# A nanobody against the strands of YhbH

The target is the ribosome hibernation protein YhbH from Bacteroidota, or possibly one domain of it. The site lies mostly on β-strands, where charged and polar side chains mix with hydrophobic ones, and the nanobody meets it with CDR2 and CDR3.

Target sequence: MKMNFTENYKGIKIDVQSVNIEINAAVQEEIRSSIDKLSKFTQNINAVDVYFKTEGSGGNAASVVGMRVGIPGPDVFAEEKGEHWIPLLKEVVDKLVRQLKKAK

Starting nanobody: EVQLVESGGGLVKPGGSLRLSCAASGFTISEYRMAWFRQAPGKEREFVSAIGPSEYARYARSVKGRFTISRDNAKNSLYLQMNSLRAEDTAVYYCAASRWWSPGPKPSEYDYWGQGTLVTVSS

Backbone model:
């Protein structure tokens, strides 16, 4: 079962793909907050792709969050593995911020 | 059975235009990342353009401003409007689809492929 959705947030087209995972309102709001943070480091975000999945099975399953940001130049992309969605999303955003600072 | 069938290729003079079409069957394109790739003789298949479920379009630098990708979900079809064509655009153009909404630009990240349509830009 997938919880996929799209959203237009402040003119930014967001594609969210979730593989067999229900994404709650707190995570959805963290996506929006993440975009706001990224916007401080680049002038024109046109689109954001976010995905949530698990890798492995049973007690060894790991949560994976990835994010790709569409800007006028090349896309920037980051992915992290761990236990909890919101901390992972924040780690991904920190990686993206570092990339955006270097691309300037 | 999943199928992607390209059409609209042909011979055109430099500066001309062509519109490519890709009819999809066996799946619903609205739930996929759709893309165009091309392969010139003696070269690797390369990314041209992609469009995702939110309809945001991405373009290779070499075609940005000249090519426009679009989709018609009701007709389950993908399009590429190619303007200001150059000899360097000569290639077989492929329609592709990925179940993953954020594949990179590599062909290996796409699941379904058409057979291709030839575009020749020559005087």
């Amino acid at each position: 079962m997938k919880m996929n959705f799209t959203e237009n947030y402040k003119g930014i087209k967001i594609d969210v793909q979730s593989v067999n995972i229900e994404i709650n309102a707190a995570v959805q709001e963290e996506i929006r907050s993440s975009i706001d943070k990224l916007s401080k480091f680049t002038q024109n975000i046109n689109a954001v792709d976010v995905y949530f999945k698990t890798e492995g099975s049973g007690g060894n399953a790991a949560s994976v969050v990835g994010m790709r940001v569409g800007i006028p130049g090349p896309d920037v992309f980051a992915e992290e593995k761990g236990e909890h969605w919101i901390p992972l999303l924040k780690e991904v955003v920190d990686k993206l911020v570092r990339q955006l600072k270097k691309a300037k | 059975e999943v199928q992607l069938v390209e059409s609209g290729g042909g011979l055109v003079k430099p500066g001309g235009s062509l519109r490519l079409s890709c009819a999809a069957s066996g799946f619903t394109i609205s739930e996929y990342r759709m893309a165009w790739f091309r392969q010139a003789p003696g070269k690797e298949r390369e990314f041209v353009s992609a469009i995702g479920p939110s309809e945001y379009a991405r373009y290779a630098r070499s075609v940005k401003g000249r090519f426009t990708i679009s989709r018609d979900n009701a007709k389950n079809s993908l399009y590429l409007q190619m303007n200001s064509l150059r000899a360097e655009d000569t290639a077989v153009y492929y329609c592709a689809a990925s179940r993953w909404w954020s594949p990179g630009p590599k062909p290996s990240e796409y699941d379904y492929w058409g057979q291709g349509t030839l575009v020749t830009v020559s005087s």

Every structure and every verdict on binding here comes from computation, and none has been checked by experiment. Numbering runs sequentially along each chain and follows no antibody scheme. Each step makes one mutation in the working design, the best nanobody so far, and is judged against it.

## Charged and aromatic side chains across the site

Step 1, p.Arg58Ser, changes a CDR2 arginine that forms salt bridges with target Asp49 and Asp75. The modelled interaction gets weaker, so Arg58 stays. The variant cannot be placed reliably on the target, but a short, neutral serine presumably cannot replace those charge pairs.

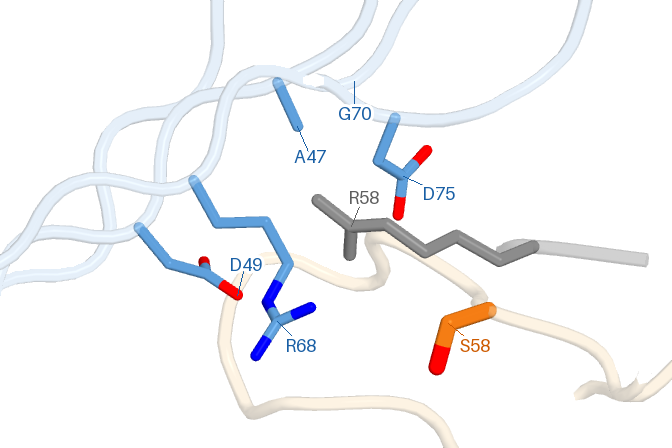
Close-up of p.Arg58Ser, with the old side chain in gray, the new one in orange, and target residues including Asp49, Arg68 and Asp75 in blue. Throughout, dashed lines are the polar contacts of just the one model drawn; only those that persist from model to model count as bonds in the text.

Step 2 makes p.Trp101Leu in CDR3. The tryptophan lies against target Asn4, Thr6, Asp15, Val16 and Gln17, and its backbone hydrogen-bonds to Gln17. Computed binding goes down, and Trp101 is kept. No trustworthy arrangement emerges for leucine, which probably covers too little of the surface that the broad indole spans.

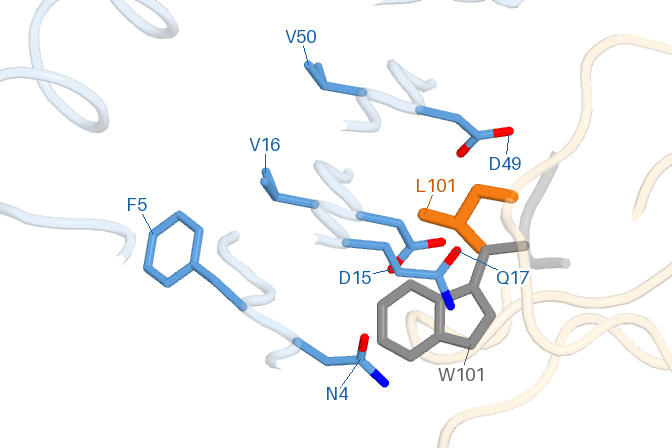
The p.Trp101Leu mutation beside target Asn4, Phe5, Asp15, Val16 and Gln17.

In step 3, p.Tyr56Asp replaces a CDR2 ring that rests on target Lys13, Asn46 and Ala47. The predicted effect is negative, and Tyr56 remains. The new contacts are uncertain, though trading a broad ring for a small charged group likely costs packing.

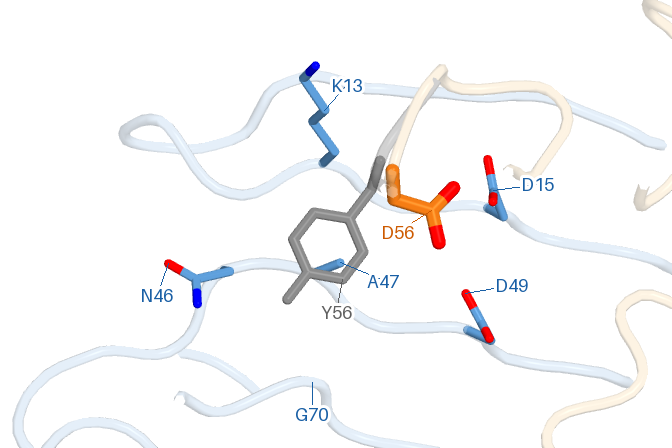
The p.Tyr56Asp variant laid onto the earlier design's pose, near target Lys13, Asn46 and Ala47.

## CDR3 around target Gln17 and Asp49

Step 4 is p.Ser102Phe. The serine touches target Asp49 and hydrogen-bonds to both Asp49 and Arg68, reaching the latter through its backbone too. The mutation is computed to be favorable and enters the working design. Phe102 gives up those bonds and settles against target Asp15, Asp49, Val50 and Tyr51. Elsewhere, binder Arg33 loses its salt bridge to target Asp49, while binder Pro53 and Trp100 stop packing against target Asp15 and Lys53, respectively. Burying a ring apparently outweighs these losses, perhaps because exposed polar groups can bond to water instead.

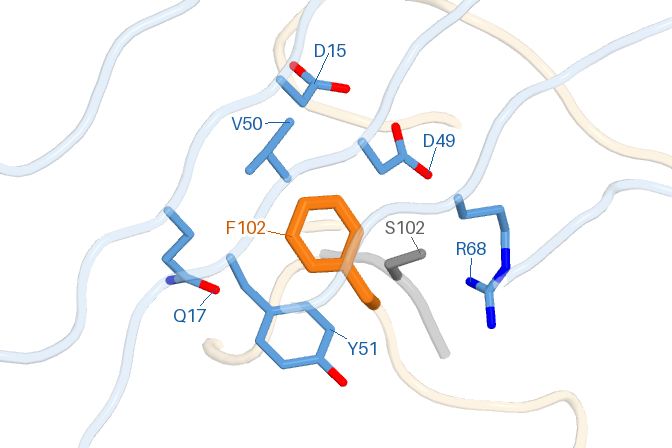
The p.Ser102Phe mutation among target Asp15, Asp49, Val50, Tyr51 and Arg68.

Step 5, p.Arg99Glu, reverses the charge of a residue whose backbone hydrogen-bonds to target Gln17. Computed binding goes up, and Glu99 is carried forward. It makes the same backbone bond, so the contacts do not explain the gain.

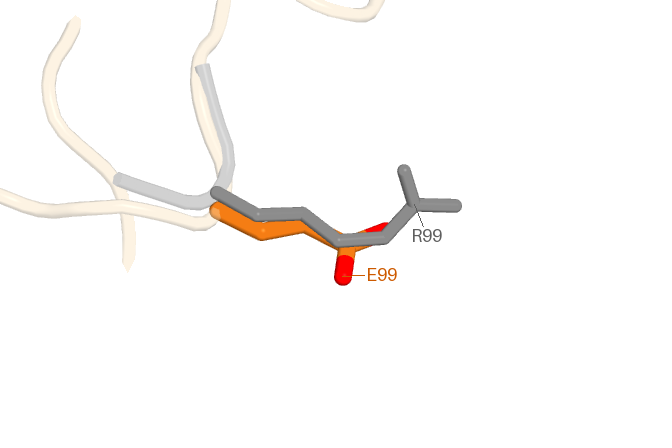
The p.Arg99Glu mutation, with no target residue near enough to be drawn.

Step 6 brings p.Trp100Tyr, where the tryptophan now leans on target Gln17, Val19 and Tyr51. The modelled interaction gets much weaker, and Trp100 stays. The variant has no dependable docked position, but the result suggests that a smaller, hydroxyl-bearing ring cannot stand in for the indole.

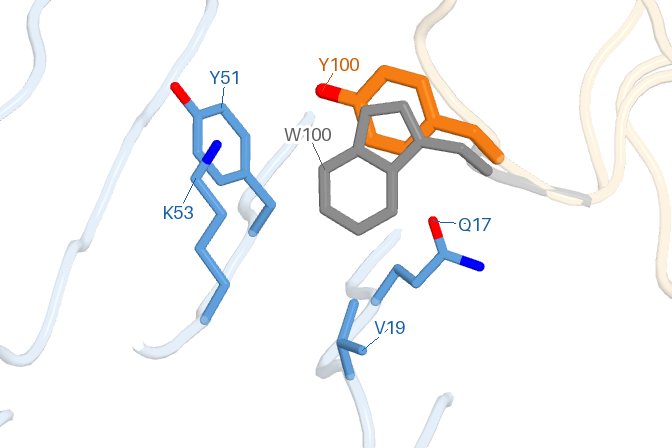
The p.Trp100Tyr mutation with target Gln17, Val19, Tyr51 and Lys53.

## The rim at target Lys13 and the surface around Asp15

In step 7, p.Glu55Arg alters a CDR2 glutamate that only grazes target Lys13. Computed binding is essentially unchanged, and the working design keeps Glu55. Arginine also just brushes Lys13, while binder Trp101 loses a contact it now has with target Phe5. The side chain at 55 probably engages the target too little for its charge to matter.

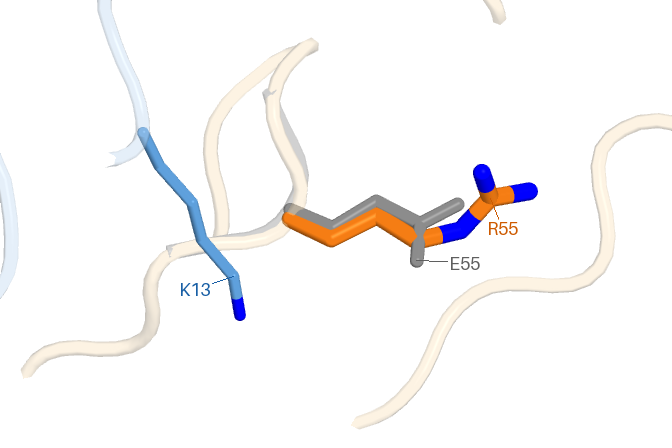
The p.Glu55Arg mutation next to target Lys13.

Step 8, p.Phe102Leu, replaces the CDR3 ring that at this point contacts target Asp15, Gln17, Asp49, Val50 and Tyr51. The change is expected to hurt badly, so Phe102 is retained. The leucine complex is too uncertain to read. Since leucine is also hydrophobic, the ring's size and flatness may be what this patch rewards.

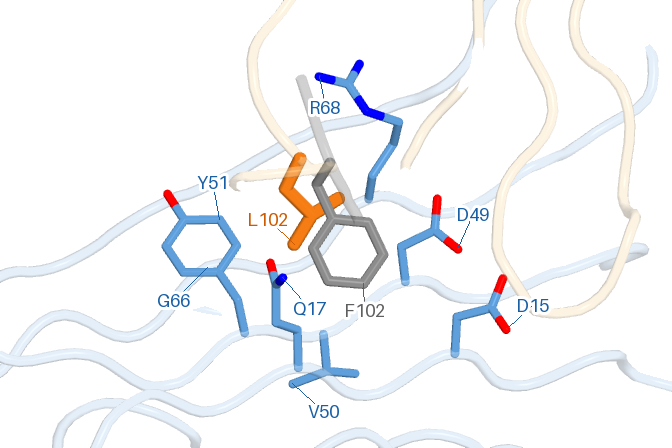
The p.Phe102Leu mutation among target Asp15, Gln17, Asp49, Val50 and Tyr51.

Step 9 makes p.Gly52Ser, at a CDR2 glycine that scarcely reaches target Asp15. The modelled interaction gets stronger, and Ser52 joins the working design. The serine hydrogen-bonds to Asp15, and the backbone of binder Glu55 gains a hydrogen bond to target Lys13. A small hydroxyl group seems to give the carboxylate a partner without crowding the loop.

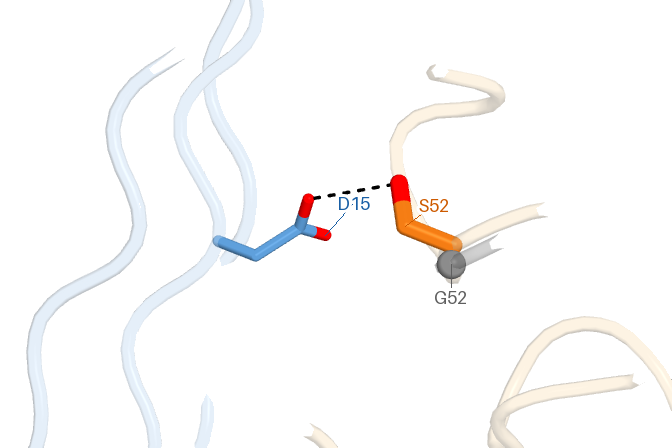
The p.Gly52Ser mutation beside target Asp15.

Step 10 is p.Ser54Asn. This serine sits against target Thr6 and Lys13 and hydrogen-bonds to Asp15 through both side chain and backbone. The mutation is computed to be unfavorable, leaving Ser54 in place. Asparagine keeps those interactions, adds packing with target Ile14 and Asp15, and bonds to the backbone of Lys13, but binder Tyr56 loses its contact with that lysine. The larger residue may disturb its neighbor, and more contacts need not mean a better fit.

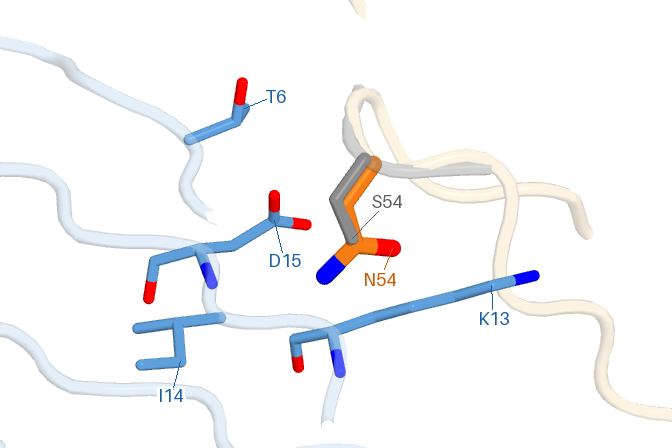
The p.Ser54Asn mutation with target Thr6, Lys13, Ile14 and Asp15.

## The CDR3 tryptophans

In step 11, p.Trp100Leu removes the indole that covers target Gln17, Val19 and Tyr51. Computed binding goes down sharply, and Trp100 is kept. Leucine makes only glancing contact with Gln17, and binder Ser54 no longer packs against target Lys13. Together with the tyrosine variant, this suggests that the position needs tryptophan's full reach.

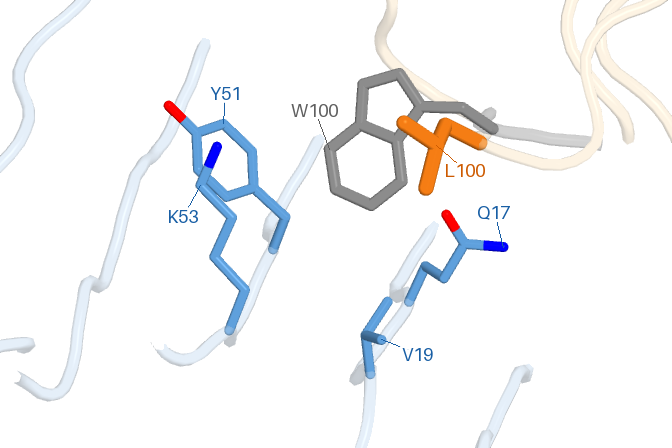
The p.Trp100Leu mutation near target Gln17, Val19, Tyr51 and Lys53.

Step 12, p.Trp101Ile, changes the residue spanning target Asn4, Phe5 and Thr6 on one strand and Asp15, Val16 and Gln17 on another. The predicted effect is strongly negative, so Trp101 remains. Isoleucine holds the backbone bond to Gln17 but packs only against Asp15 and Gln17, while binder Phe102 picks up target Val16. Losing the bridge between strands is the likely cost.

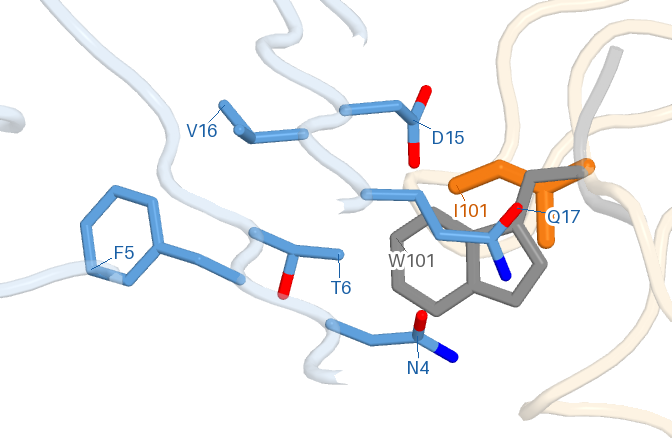
The p.Trp101Ile mutation with target Asn4, Phe5, Thr6, Asp15, Val16 and Gln17.

## Both loops along the target's Asp15 strand

Step 13 introduces p.Ser52Arg at the serine that hydrogen-bonds to target Asp15. The modelled interaction becomes far weaker, and Ser52 stays. Arginine presses against target Asp15 and Asp49 and forms a salt bridge with Asp49, but binder Arg58 loses its own bridge to that residue. Binder Ser54 and Glu55 also lose their packing and backbone bond, respectively, with target Lys13. The long side chain appears to compete with Arg58 and unsettle CDR2.

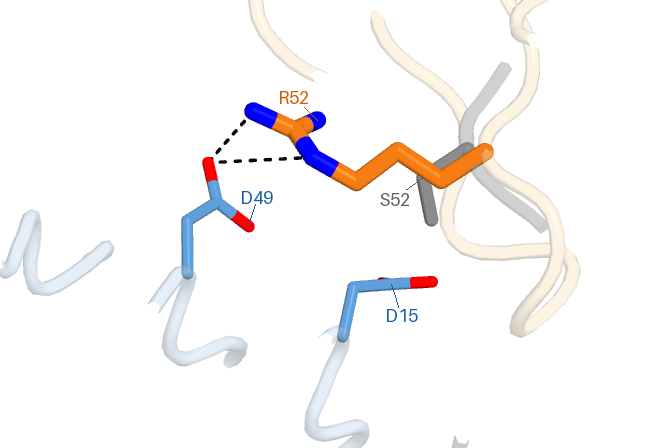
The p.Ser52Arg mutation beside target Asp15 and Asp49.

Step 14, p.Pro53Asn, swaps a proline in faint contact with target Thr6 and Asp15. This is computed to be highly unfavorable, and Pro53 is retained. The variant's placement is unreliable, and such light contacts do not explain the drop. Proline restricts the backbone, so it may hold CDR2 in a shape that positions its neighbors.

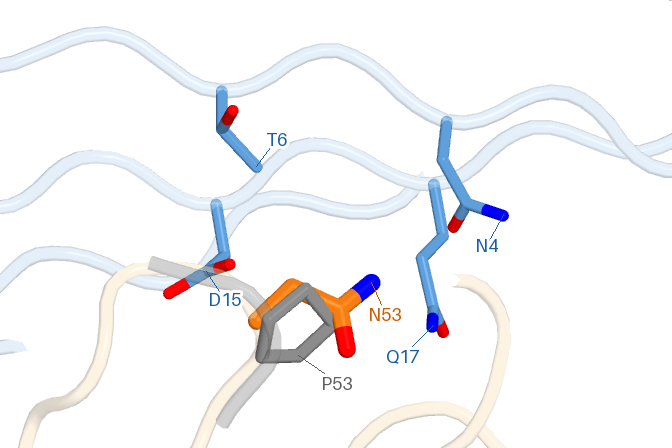
The p.Pro53Asn mutation near target Asn4, Thr6, Asp15 and Gln17.

Step 15 makes p.Trp101Thr, at the indole lying across target Asn4 to Thr6 and Asp15 to Gln17. Computed binding falls steeply, so the working design keeps Trp101. Threonine preserves only the backbone bond to Gln17. Binder Phe102 also changes partners, leaving target Asp15, Gln17 and Val50 to pack against Arg68 and Phe77, with a backbone bond to Arg68. As with leucine and isoleucine, the side chain is probably too small, and the indole may also help seat the adjacent ring.

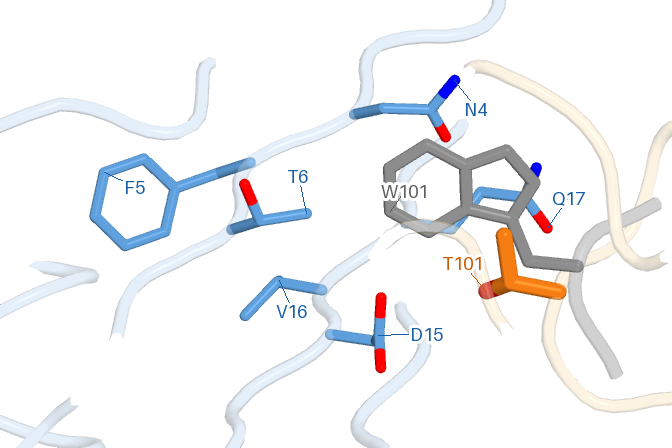
The p.Trp101Thr mutation among target Asn4, Phe5, Thr6, Asp15, Val16 and Gln17.

In step 16, p.Tyr56Phe takes the hydroxyl off the ring that touches target Lys13, Asn46 and Ala47. The predicted effect is roughly neutral, and Tyr56 stays. Phenylalanine makes the same contacts. Read alongside the aspartate variant, this implies that the ring matters and the hydroxyl adds little.

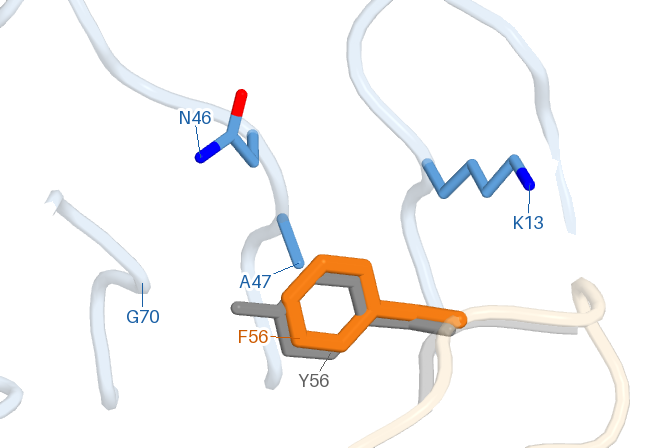
The p.Tyr56Phe mutation with target Lys13, Asn46, Ala47 and Gly70.

## The whole interface

The best design overall carries p.Gly52Ser/p.Arg99Glu/p.Ser102Phe. Its modelled interaction is far stronger than that of the starting nanobody, and its interface is predicted with confidence.

Final nanobody: EVQLVESGGGLVKPGGSLRLSCAASGFTISEYRMAWFRQAPGKEREFVSAISPSEYARYARSVKGRFTISRDNAKNSLYLQMNSLRAEDTAVYYCAASEWWFPGPKPSEYDYWGQGTLVTVSS

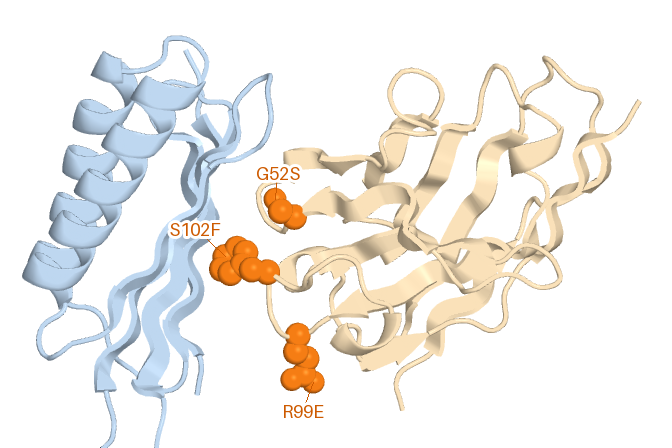
The whole final complex, with the target in pale blue, the binder in pale orange, and the side chains that differ from the start as orange spheres.

The predictions favor a row of large aromatics in CDR3: Trp100 over target Gln17, Val19 and Tyr51, Trp101 across the strands bearing target Phe5 and Val16, and Phe102 between target Asp15 and Tyr51. Glutamate is preferred to arginine at binder position 99, for reasons the contacts leave open.

In CDR2, they favor small hydrogen-bonding serines at 52 and 54 facing target Asp15, proline at 53, a tyrosine or phenylalanine ring at 56, and arginine at 58 to pair with target Asp49 and Asp75. Binder position 55 accepts either glutamate or arginine. The changes to avoid, all expected to hurt binding, are shrinking the CDR3 aromatics, enlarging the two serines, and giving up the proline, the ring at 56 or the arginine at 58.